Designing a minibinder against an FHA domain-containing protein

The target was an FHA domain-containing protein from a Vulcanimicrobiota bacterium.

Target sequence: MTYGLEVSVATRWESVALVIGSWAVALWALSAPEPMVRGQEPQSAVRTLLFEIRRPGARPERASLRGDALLGRSRDCTIVFDDSAVSKWHARVHFDGGQPTIEDLHSTNGTLVNGHRIEGTVPVRRGDRIGLGSNQMVFVGLGTSPRNREH

Starting binder sequence: QEGEGEGEEELEKEREELALIMKSIHLFLFSLLLKKARREGGRNPRVRFALIVMKFVYKYFFHP

Predicted structure:
């Protein structure tokens, strides 16, 4: 029954290699030049994703996103929910100026869209209600704002 | 000079510290990828691929 110790060591190195490999992929992606469909356009009017965030016991607040956002309980998230029913990294919003999508990051309690638990990545449309624990986000719509509007 | 029990506690502390360090590095790189994706409007296929890989490895490594 001693072979289990040797197997454990081997699997540990494989796990470390996977993590290091993912970091290498991230660095590779960070070095990539910015792609353009057509010549780069000035972003004088940036498309923004407008949400209304509803937290228990607090007034609803408006938020805007200009790109991808991480949702969760961790302070490293773009939008932080102080709620034990929300995973540290609960969900991700993907937004590149077109159709926004939301992806559940295998959260413990799941991500709800209009009361239905989602699997993986789904599109988000105007008026959709996104549930995370006791919190709710409502997709208000798309807007345009000057670059220096938000502090 | 039989400090075997103290060695085990130190090993556990080292493992916890390593896990925190690796998690911090992963979060830092993930935040950089998100910032790049935001600047590029999500149009960069390499960044999209990297986000998928980072998510997969996060699930495998940090989500027991």
């Amino acid at each position: 029954m001693t072979y289990g110790l040797e197997v454990s060591v081997a699997t540990r190195w494989e796990s470390v290699a996977l993590v290091i490999g993912s970091w290498a992929v991230a660095l590779w992606a960070l070095s990539a030049p910015e792609p353009m469909v057509r010549g780069q356009e000035p972003q004088s009017a940036v498309r923004t994703l407008l949400f209304e965030i509803r937290r228990p016991g607090a007034r609803p607040e408006r938020a805007s996103l200009r790109g991808d956002a991480l949702l969760g309980r961790s302070r490293d998230c773009t939008i932080v929910f102080d709620d034990s029913a929300v995973s540290k990294w609960h969900a991700r919003v993907h937004f590149d100026g077109g159709q926004p999508t939301i992806e559940d990051l295998h959260s413990t309690n799941g991500t709800l869209v209009n009361g239905h638990r989602i699997e993986g990545t789904v599109p988000v449309r105007r008026g959709d209600r996104i549930g995370l624990g006791s919190n709710q986000m409502v997709f208000v719509g798309l807007g345009t704002s000057p670059r220096n509007r938000e502090h | 000079q039989e400090g075997e029990g103290e060695g085990e506690e130190e090993l556990e502390k080292e493992r916890e510290e390593l896990a925190l360090i690796m998690k911090s590095i992963h979060l830092f790189l993930f935040s950089l990828l998100l910032k790049k994706a935001r600047r590029e409007g999500g149009r960069n296929p390499r960044v999209r691929f990297a986000l998928i890989v980072m998510k997969f490895v996060y699930k495998y490594f940090f989500h027991p």

All structures were computer models of the complex, and all binding outcomes were predicted from them, not measured.

The first candidate swapped binder arginine 15 to histidine in helix 1, where the arginine had sat near the like-charged target Arg12. It was predicted to bind about as well as the starting design, which remained the template, the base for further swaps. His15 hydrogen-bonded to Arg12 in a shifted pose, but easing the repulsion apparently counted for little.

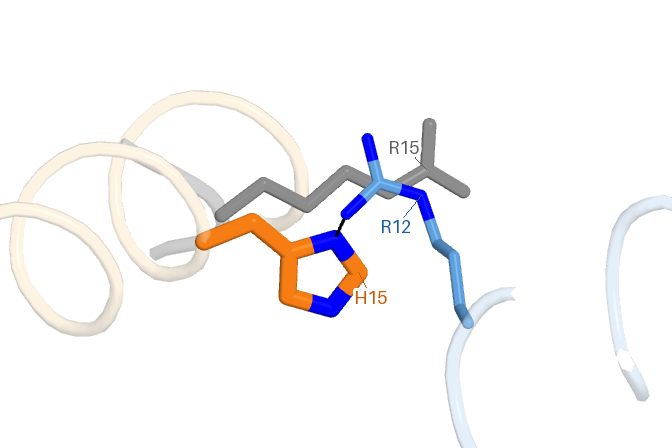
Binder arginine 15 to histidine beside target Arg12, with the old side chain gray, the new one orange and the target blue. Only one of the repeated predictions is pictured each time, with dashes for its possible hydrogen bonds; only those that persist from model to model count as bonds in the text.

In helix 2, binder valine 53 to isoleucine enlarged a side chain resting on target Ser22. Predicted binding was essentially unchanged. The pose shifted, yet Ile53 met the same serine, suggesting that the extra carbon added little useful contact.

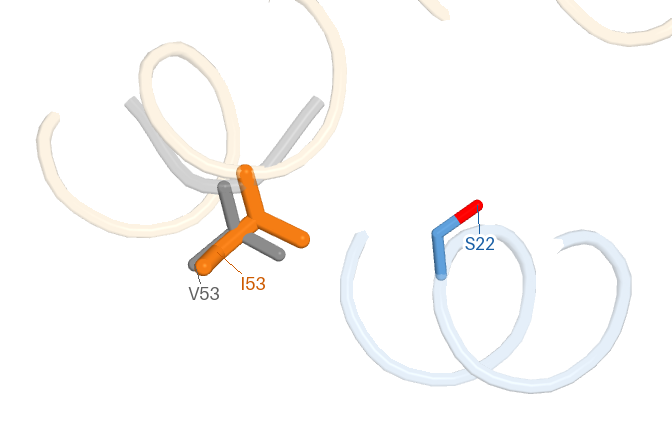
Binder valine 53 to isoleucine, with target Ser22.

The next candidate paired binder leucine 33 to threonine with glycine 42 to lysine. The leucine had lain against target Ala26 and Leu30, while the loop glycine had grazed target Asp96. The pair was predicted to bind worse, and no reliable pose emerged. Short, polar threonine may have covered the nonpolar patch poorly, though the lysine could also have contributed.

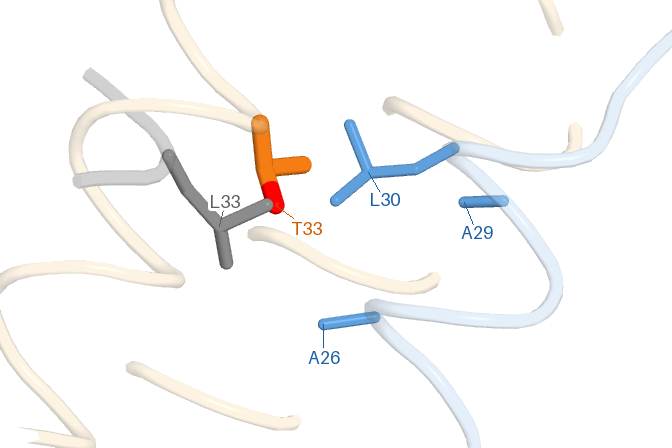
Binder leucine 33 to threonine, with target Ala26, Ala29 and Leu30.

Binder alanine 50 to aspartate altered a helix 2 residue nestled against target Val25. This candidate was predicted to bind worse and could not be placed with confidence. A larger, charged group probably fitted badly against this nonpolar stretch of target helix.

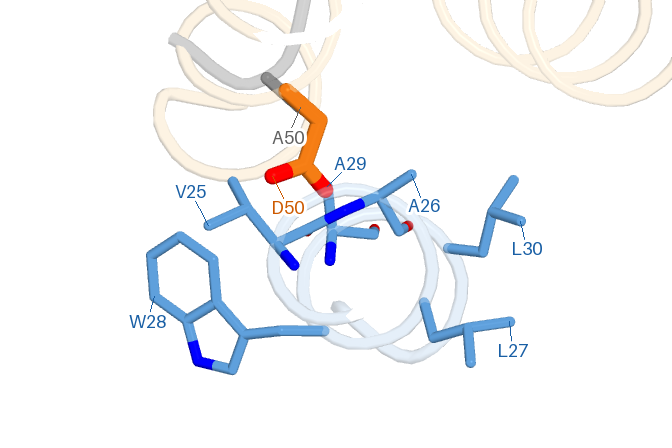
Binder alanine 50 to aspartate, with target Val25 through Leu30.

Three swaps came together in binder helix 1: methionine 22 to isoleucine, isoleucine 25 to leucine and glutamate 40 to isoleucine. Met22 had touched target Val19 and Trp23, Ile25 the same tryptophan, and Glu40 target Glu34 and Pro35. Binding was predicted to be worse, and the pose was uncertain. Disturbed packing around Trp23 was one possible cause, but no swap was tested alone.

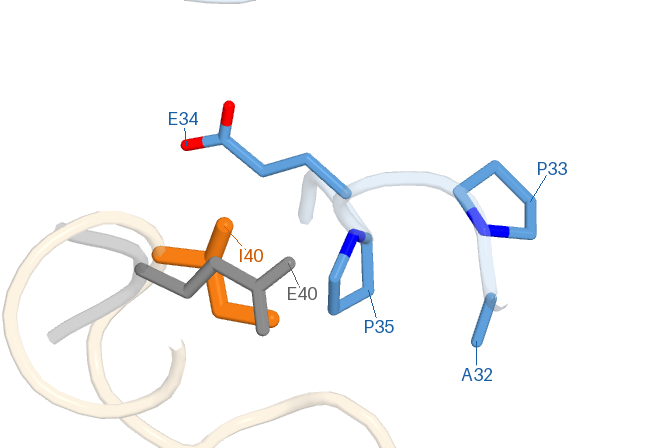
Binder glutamate 40 to isoleucine, with target Ala32 through Pro35.

Binder phenylalanine 61 to methionine replaced a helix 2 ring lying on target Ser15 and Val19. The candidate was predicted to bind much like the template. Met61 kept only Val19 in a shifted pose, so a flexible nonpolar chain seemed sufficient here.

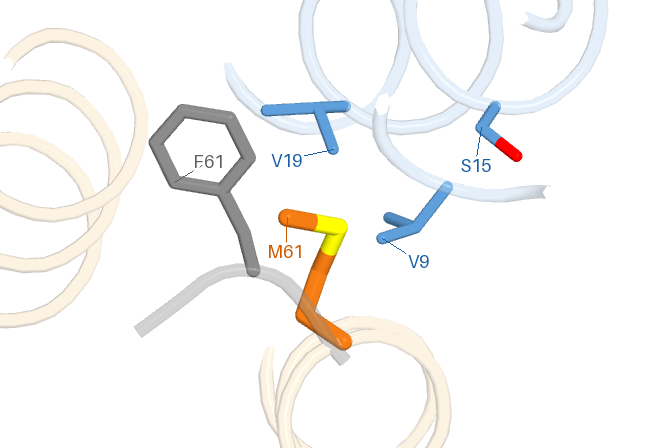
Binder phenylalanine 61 to methionine, with target Val9, Ser15 and Val19.

Another candidate combined binder lysine 23 to arginine with lysine 55 to arginine. Lys23 had been near the like-charged target Lys88, while Lys55 had touched target Leu105 and formed a salt bridge with target Glu103. Predicted binding stayed about level. The pose moved, leaving Arg23 without a stable partner, and Arg55 kept the bridge and the leucine contact. Conserving both charges may explain the tolerance.

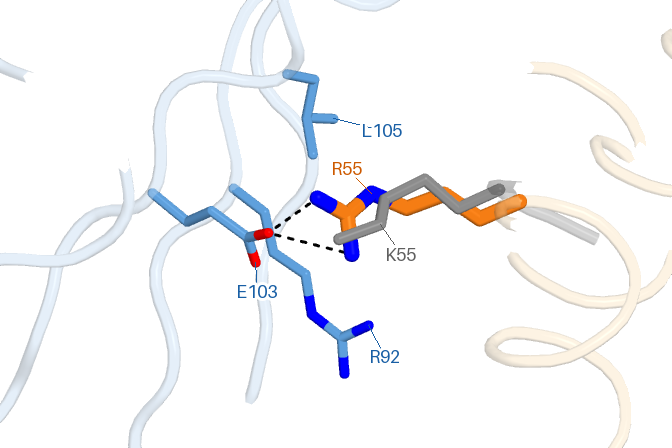
Binder lysine 55 to arginine, with target Arg92, Glu103 and Leu105.

Binder leucine 27 to isoleucine came with arginine 46 to lysine. The leucine had leaned on target Trp89, and the arginine on target Trp28, Ala29 and Ala32. No real change in binding was predicted. In the shifted pose Ile27 lost its partner and Lys46 let go of Ala32, while binder Phe62 reached target Val19, perhaps compensating.

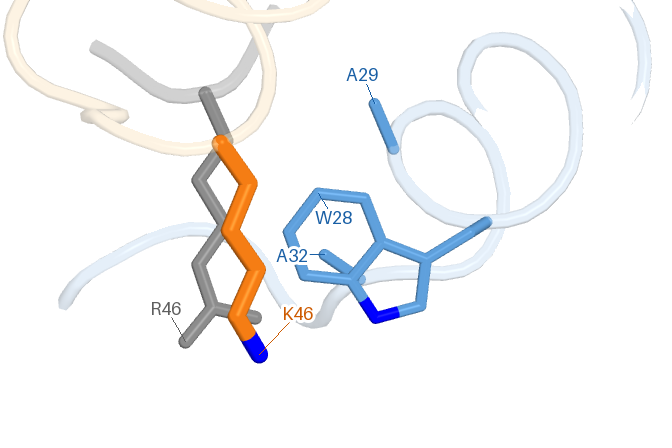
Binder arginine 46 to lysine, with target Trp28, Ala29 and Ala32.

Next came binder phenylalanine 30 to tyrosine, arginine 46 to glutamine and lysine 55 to tyrosine. On the target, the phenylalanine had contacted Leu70 and Arg92, the arginine Trp28, Ala29 and Ala32, and the lysine Glu103 and Leu105. This candidate was predicted to bind about equally well, leaving the starting design as the template. The pose shifted and Gln46 kept the arginine's partners, but neither tyrosine held a lasting contact. The contacts did not explain why those losses cost so little.

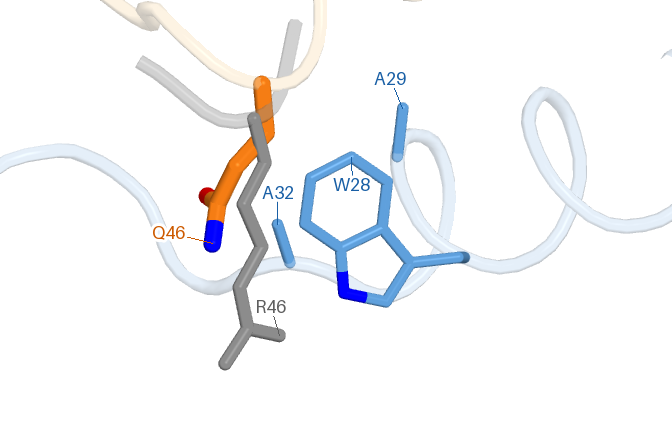
Binder arginine 46 to glutamine, with target Trp28, Ala29 and Ala32.

In the loop between the binder's helices, glycine 42 to glutamate added a side chain where there had been only a brush with target Asp96. The candidate was predicted to bind far better and became the template. Glu42 lay against target Arg66 and the pose shifted. Binder Lys23 gained a hydrogen bond to the backbone of target Leu105, binder Leu27 reached that leucine, and binder Phe28 met target Asp76. The new side chain, perhaps helped by its negative charge, may have settled the binder into a better orientation.

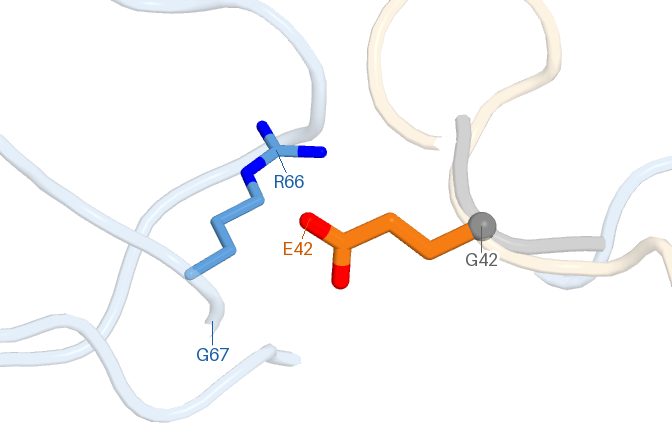
Binder glycine 42 to glutamate, with target Arg66 and Gly67.

Binder valine 57 to isoleucine added bulk to helix 2 where it touched target Val19 and Ser22. It was predicted to bind worse than the Glu42 template. Ile57 had the same partners, so the contacts offered no explanation, although crowding was possible.

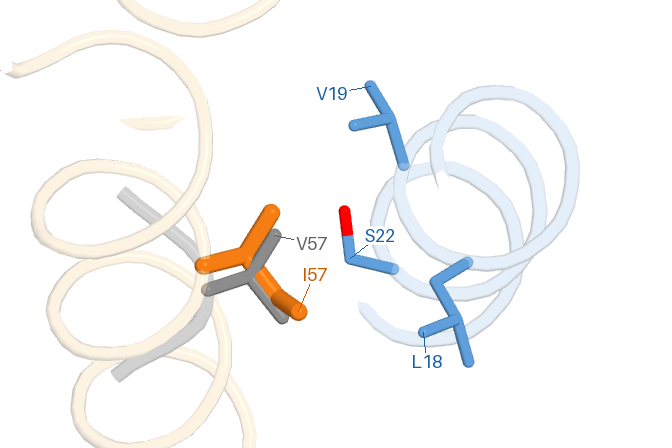
Binder valine 57 to isoleucine, with target Leu18, Val19 and Ser22.

Binder methionine 22 to tyrosine, leucine 27 to methionine and asparagine 44 to valine were tried together. On the target, the methionine had touched Val19 and Trp23, the leucine Trp89 and Leu105, and the asparagine, faintly, Ala32, Pro33 and Pro35. Far worse binding was predicted. Tyr22 met target Val16 and Trp23, Met27 met target Leu70 and Trp89, and Val44 had no regular partner. Binder Ser24 gained contact with Trp89, but binder Phe28 and Ser31 lost theirs, and binder His26 no longer packed against Trp23. The swaps probably upset the fit around both tryptophans.

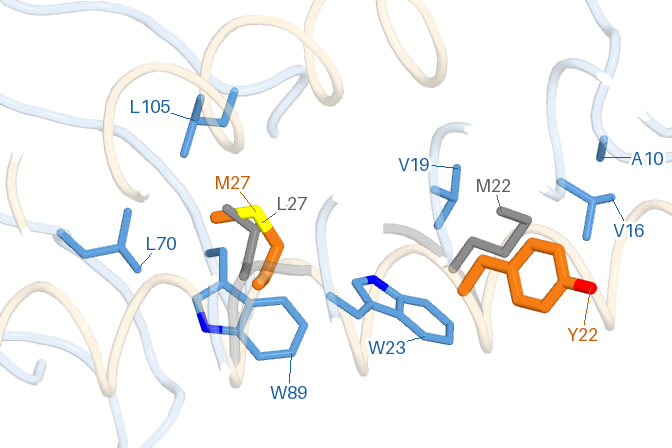
Binder methionine 22 to tyrosine and leucine 27 to methionine, with target residues including Trp23 and Trp89.

Binder phenylalanine 49 to methionine removed a helix 2 ring from beside target Val25. Predicted binding hardly moved, and the template was kept. Met49 touched target Trp28 instead, while binder Tyr60 replaced binder Phe61 against target Leu18, apparently an even trade.

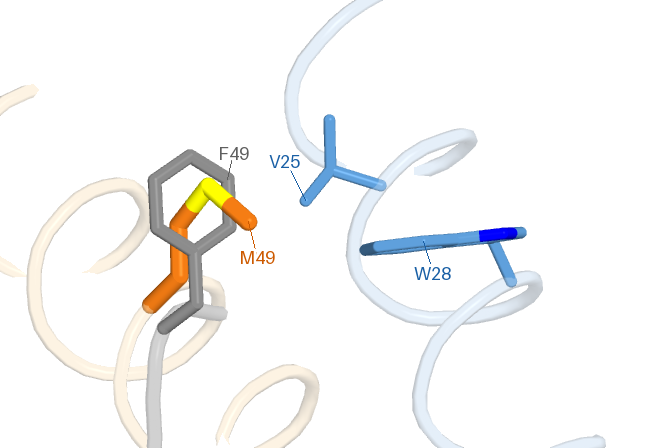
Binder phenylalanine 49 to methionine, with target Val25 and Trp28.

Another candidate carried binder glutamate 40 to asparagine, glutamate 42 to aspartate and phenylalanine 62 to tyrosine. Glu40 had touched target Pro35 and the like-charged Glu34, and Glu42 target Arg66. Phe62 had rested on target Val19, its backbone hydrogen-bonded to target His106. The candidate was predicted to bind far worse and gave no dependable pose. Aspartate kept the charge but may have been too short to lie along Arg66, though either other swap could have been responsible.

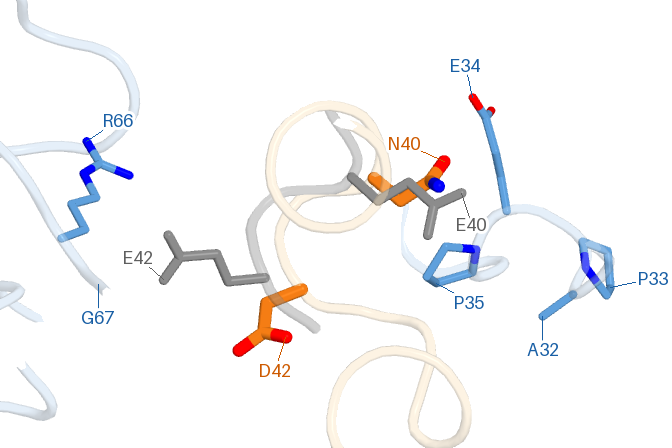
Binder glutamate 40 to asparagine and glutamate 42 to aspartate, with target residues including Glu34, Pro35 and Arg66.

In helix 1, binder phenylalanine 30 to tyrosine was paired with serine 31 to alanine. The phenylalanine had sat against target Leu70 and Arg92, and the serine against target Asp76 and Trp89. This candidate was predicted to bind better, and both swaps entered the template. Each position kept its partners, and Tyr30 added a hydrogen bond to target Asp68. That bond may have helped in this pose, as may alanine's preference for helices. The earlier candidate with Tyr30 had shown neither the bond nor a gain.

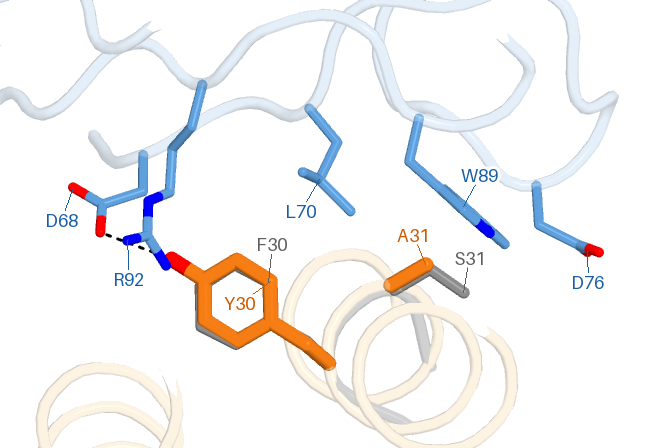
Binder phenylalanine 30 to tyrosine and serine 31 to alanine, with target Asp68, Leu70, Asp76, Trp89 and Arg92.

Binder serine 24 to glutamate, glutamate 42 to glutamine and lysine 59 to tryptophan followed. Ser24 had skimmed target Trp89, Glu42 had lain on target Arg66, and Lys59 had lacked a consistent partner. Binding was predicted to be better, and all three were carried forward. Glu24 formed a salt bridge with target Lys88 and a hydrogen bond to Trp89, making it the likeliest contributor, though it was not tested alone. Gln42 stayed on Arg66, suggesting that charge was dispensable there, and Trp59 remained unengaged. Binder Lys35 gained a hydrogen bond to the backbone of target Arg75. Binder Lys23 and Leu27 lost their links to target Leu105, and binder Tyr30 its bond to target Asp68.

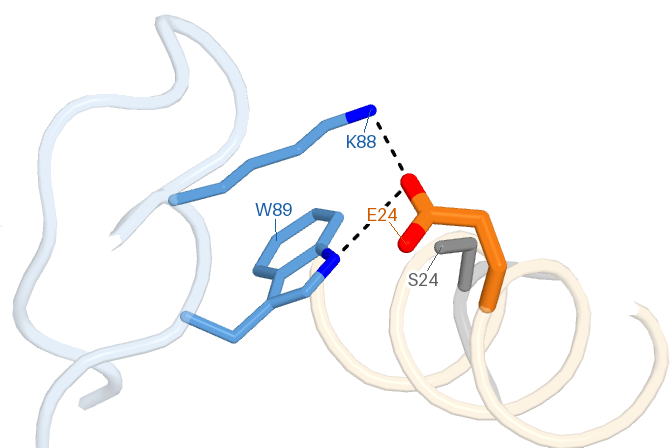
Binder serine 24 to glutamate, with target Lys88 and Trp89.

Binder lysine 35 to glutamate came with arginine 43 to tyrosine. The lysine had bonded to the backbone of target Arg75 and touched target Asp76, while the arginine had brushed target loop residues including Pro35 and Val37. The pair was predicted to bind worse. Glu35 made no lasting contact, Tyr43 only grazed the target, and binder Arg38 lost its hydrogen bond to the backbone of target Ser64. Glutamate could not donate the lysine's hydrogen bond and may have been repelled by Asp76, although the tyrosine's share was unknown.

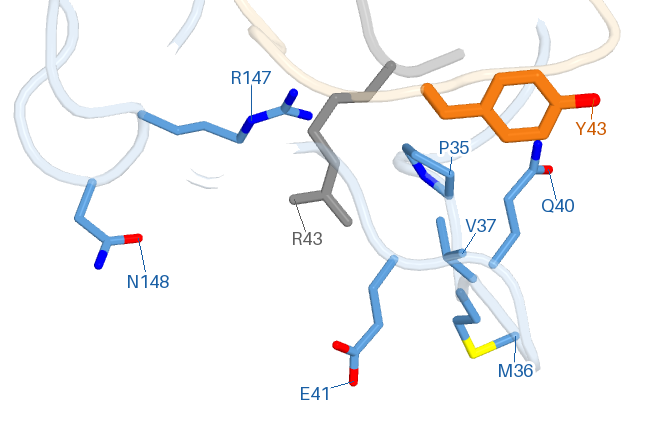
Binder arginine 43 to tyrosine, with target residues including Pro35, Val37 and Gln40.

The best design carried serine 24 to glutamate, phenylalanine 30 to tyrosine, serine 31 to alanine, glycine 42 to glutamine (by way of glutamate) and lysine 59 to tryptophan. It was predicted to bind far better than the start, with a confidently modelled interface.

Final binder sequence: QEGEGEGEEELEKEREELALIMKEIHLFLYALLLKKARREGQRNPRVRFALIVMKFVYWYFFHP

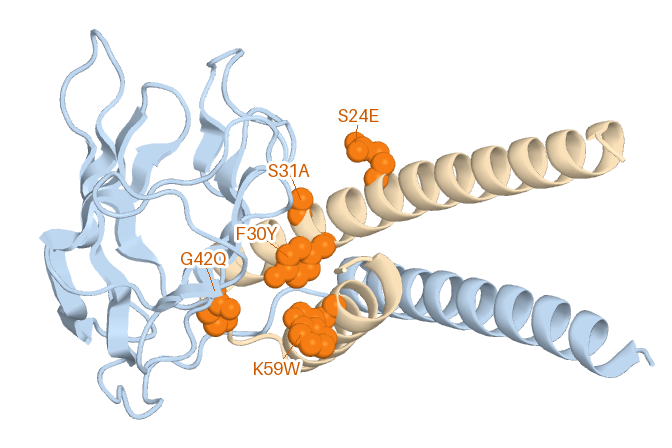
The final complex, with the target pale blue, the binder pale orange and side chains differing from the start as orange spheres.

Overall, the predictions favored nonpolar binder side chains along the target helix from Val19 to Leu30, notably Met22, Ile25, Leu29, Leu33, a small Ala50 and Val57, with binder His26 hydrogen-bonding to target Trp23. At binder position 42 they favored glutamate or glutamine, long enough to lie against target Arg66. They also favored designs with an acidic binder residue 24 beside target Lys88 and Trp89, binder Tyr30 and Ala31 against target Leu70 and Trp89 respectively, and binder Lys35 near target Arg75 and Asp76. Binder positions 49, 53 and 61 tolerated the nonpolar alternatives tried. The swaps to avoid were aspartate at binder position 50 and isoleucine at 57. With less certainty, because they came in combinations, the predictions also disfavored threonine at 33, glutamate at 35, aspartate at 42 and replacing binder Met22 or Glu40.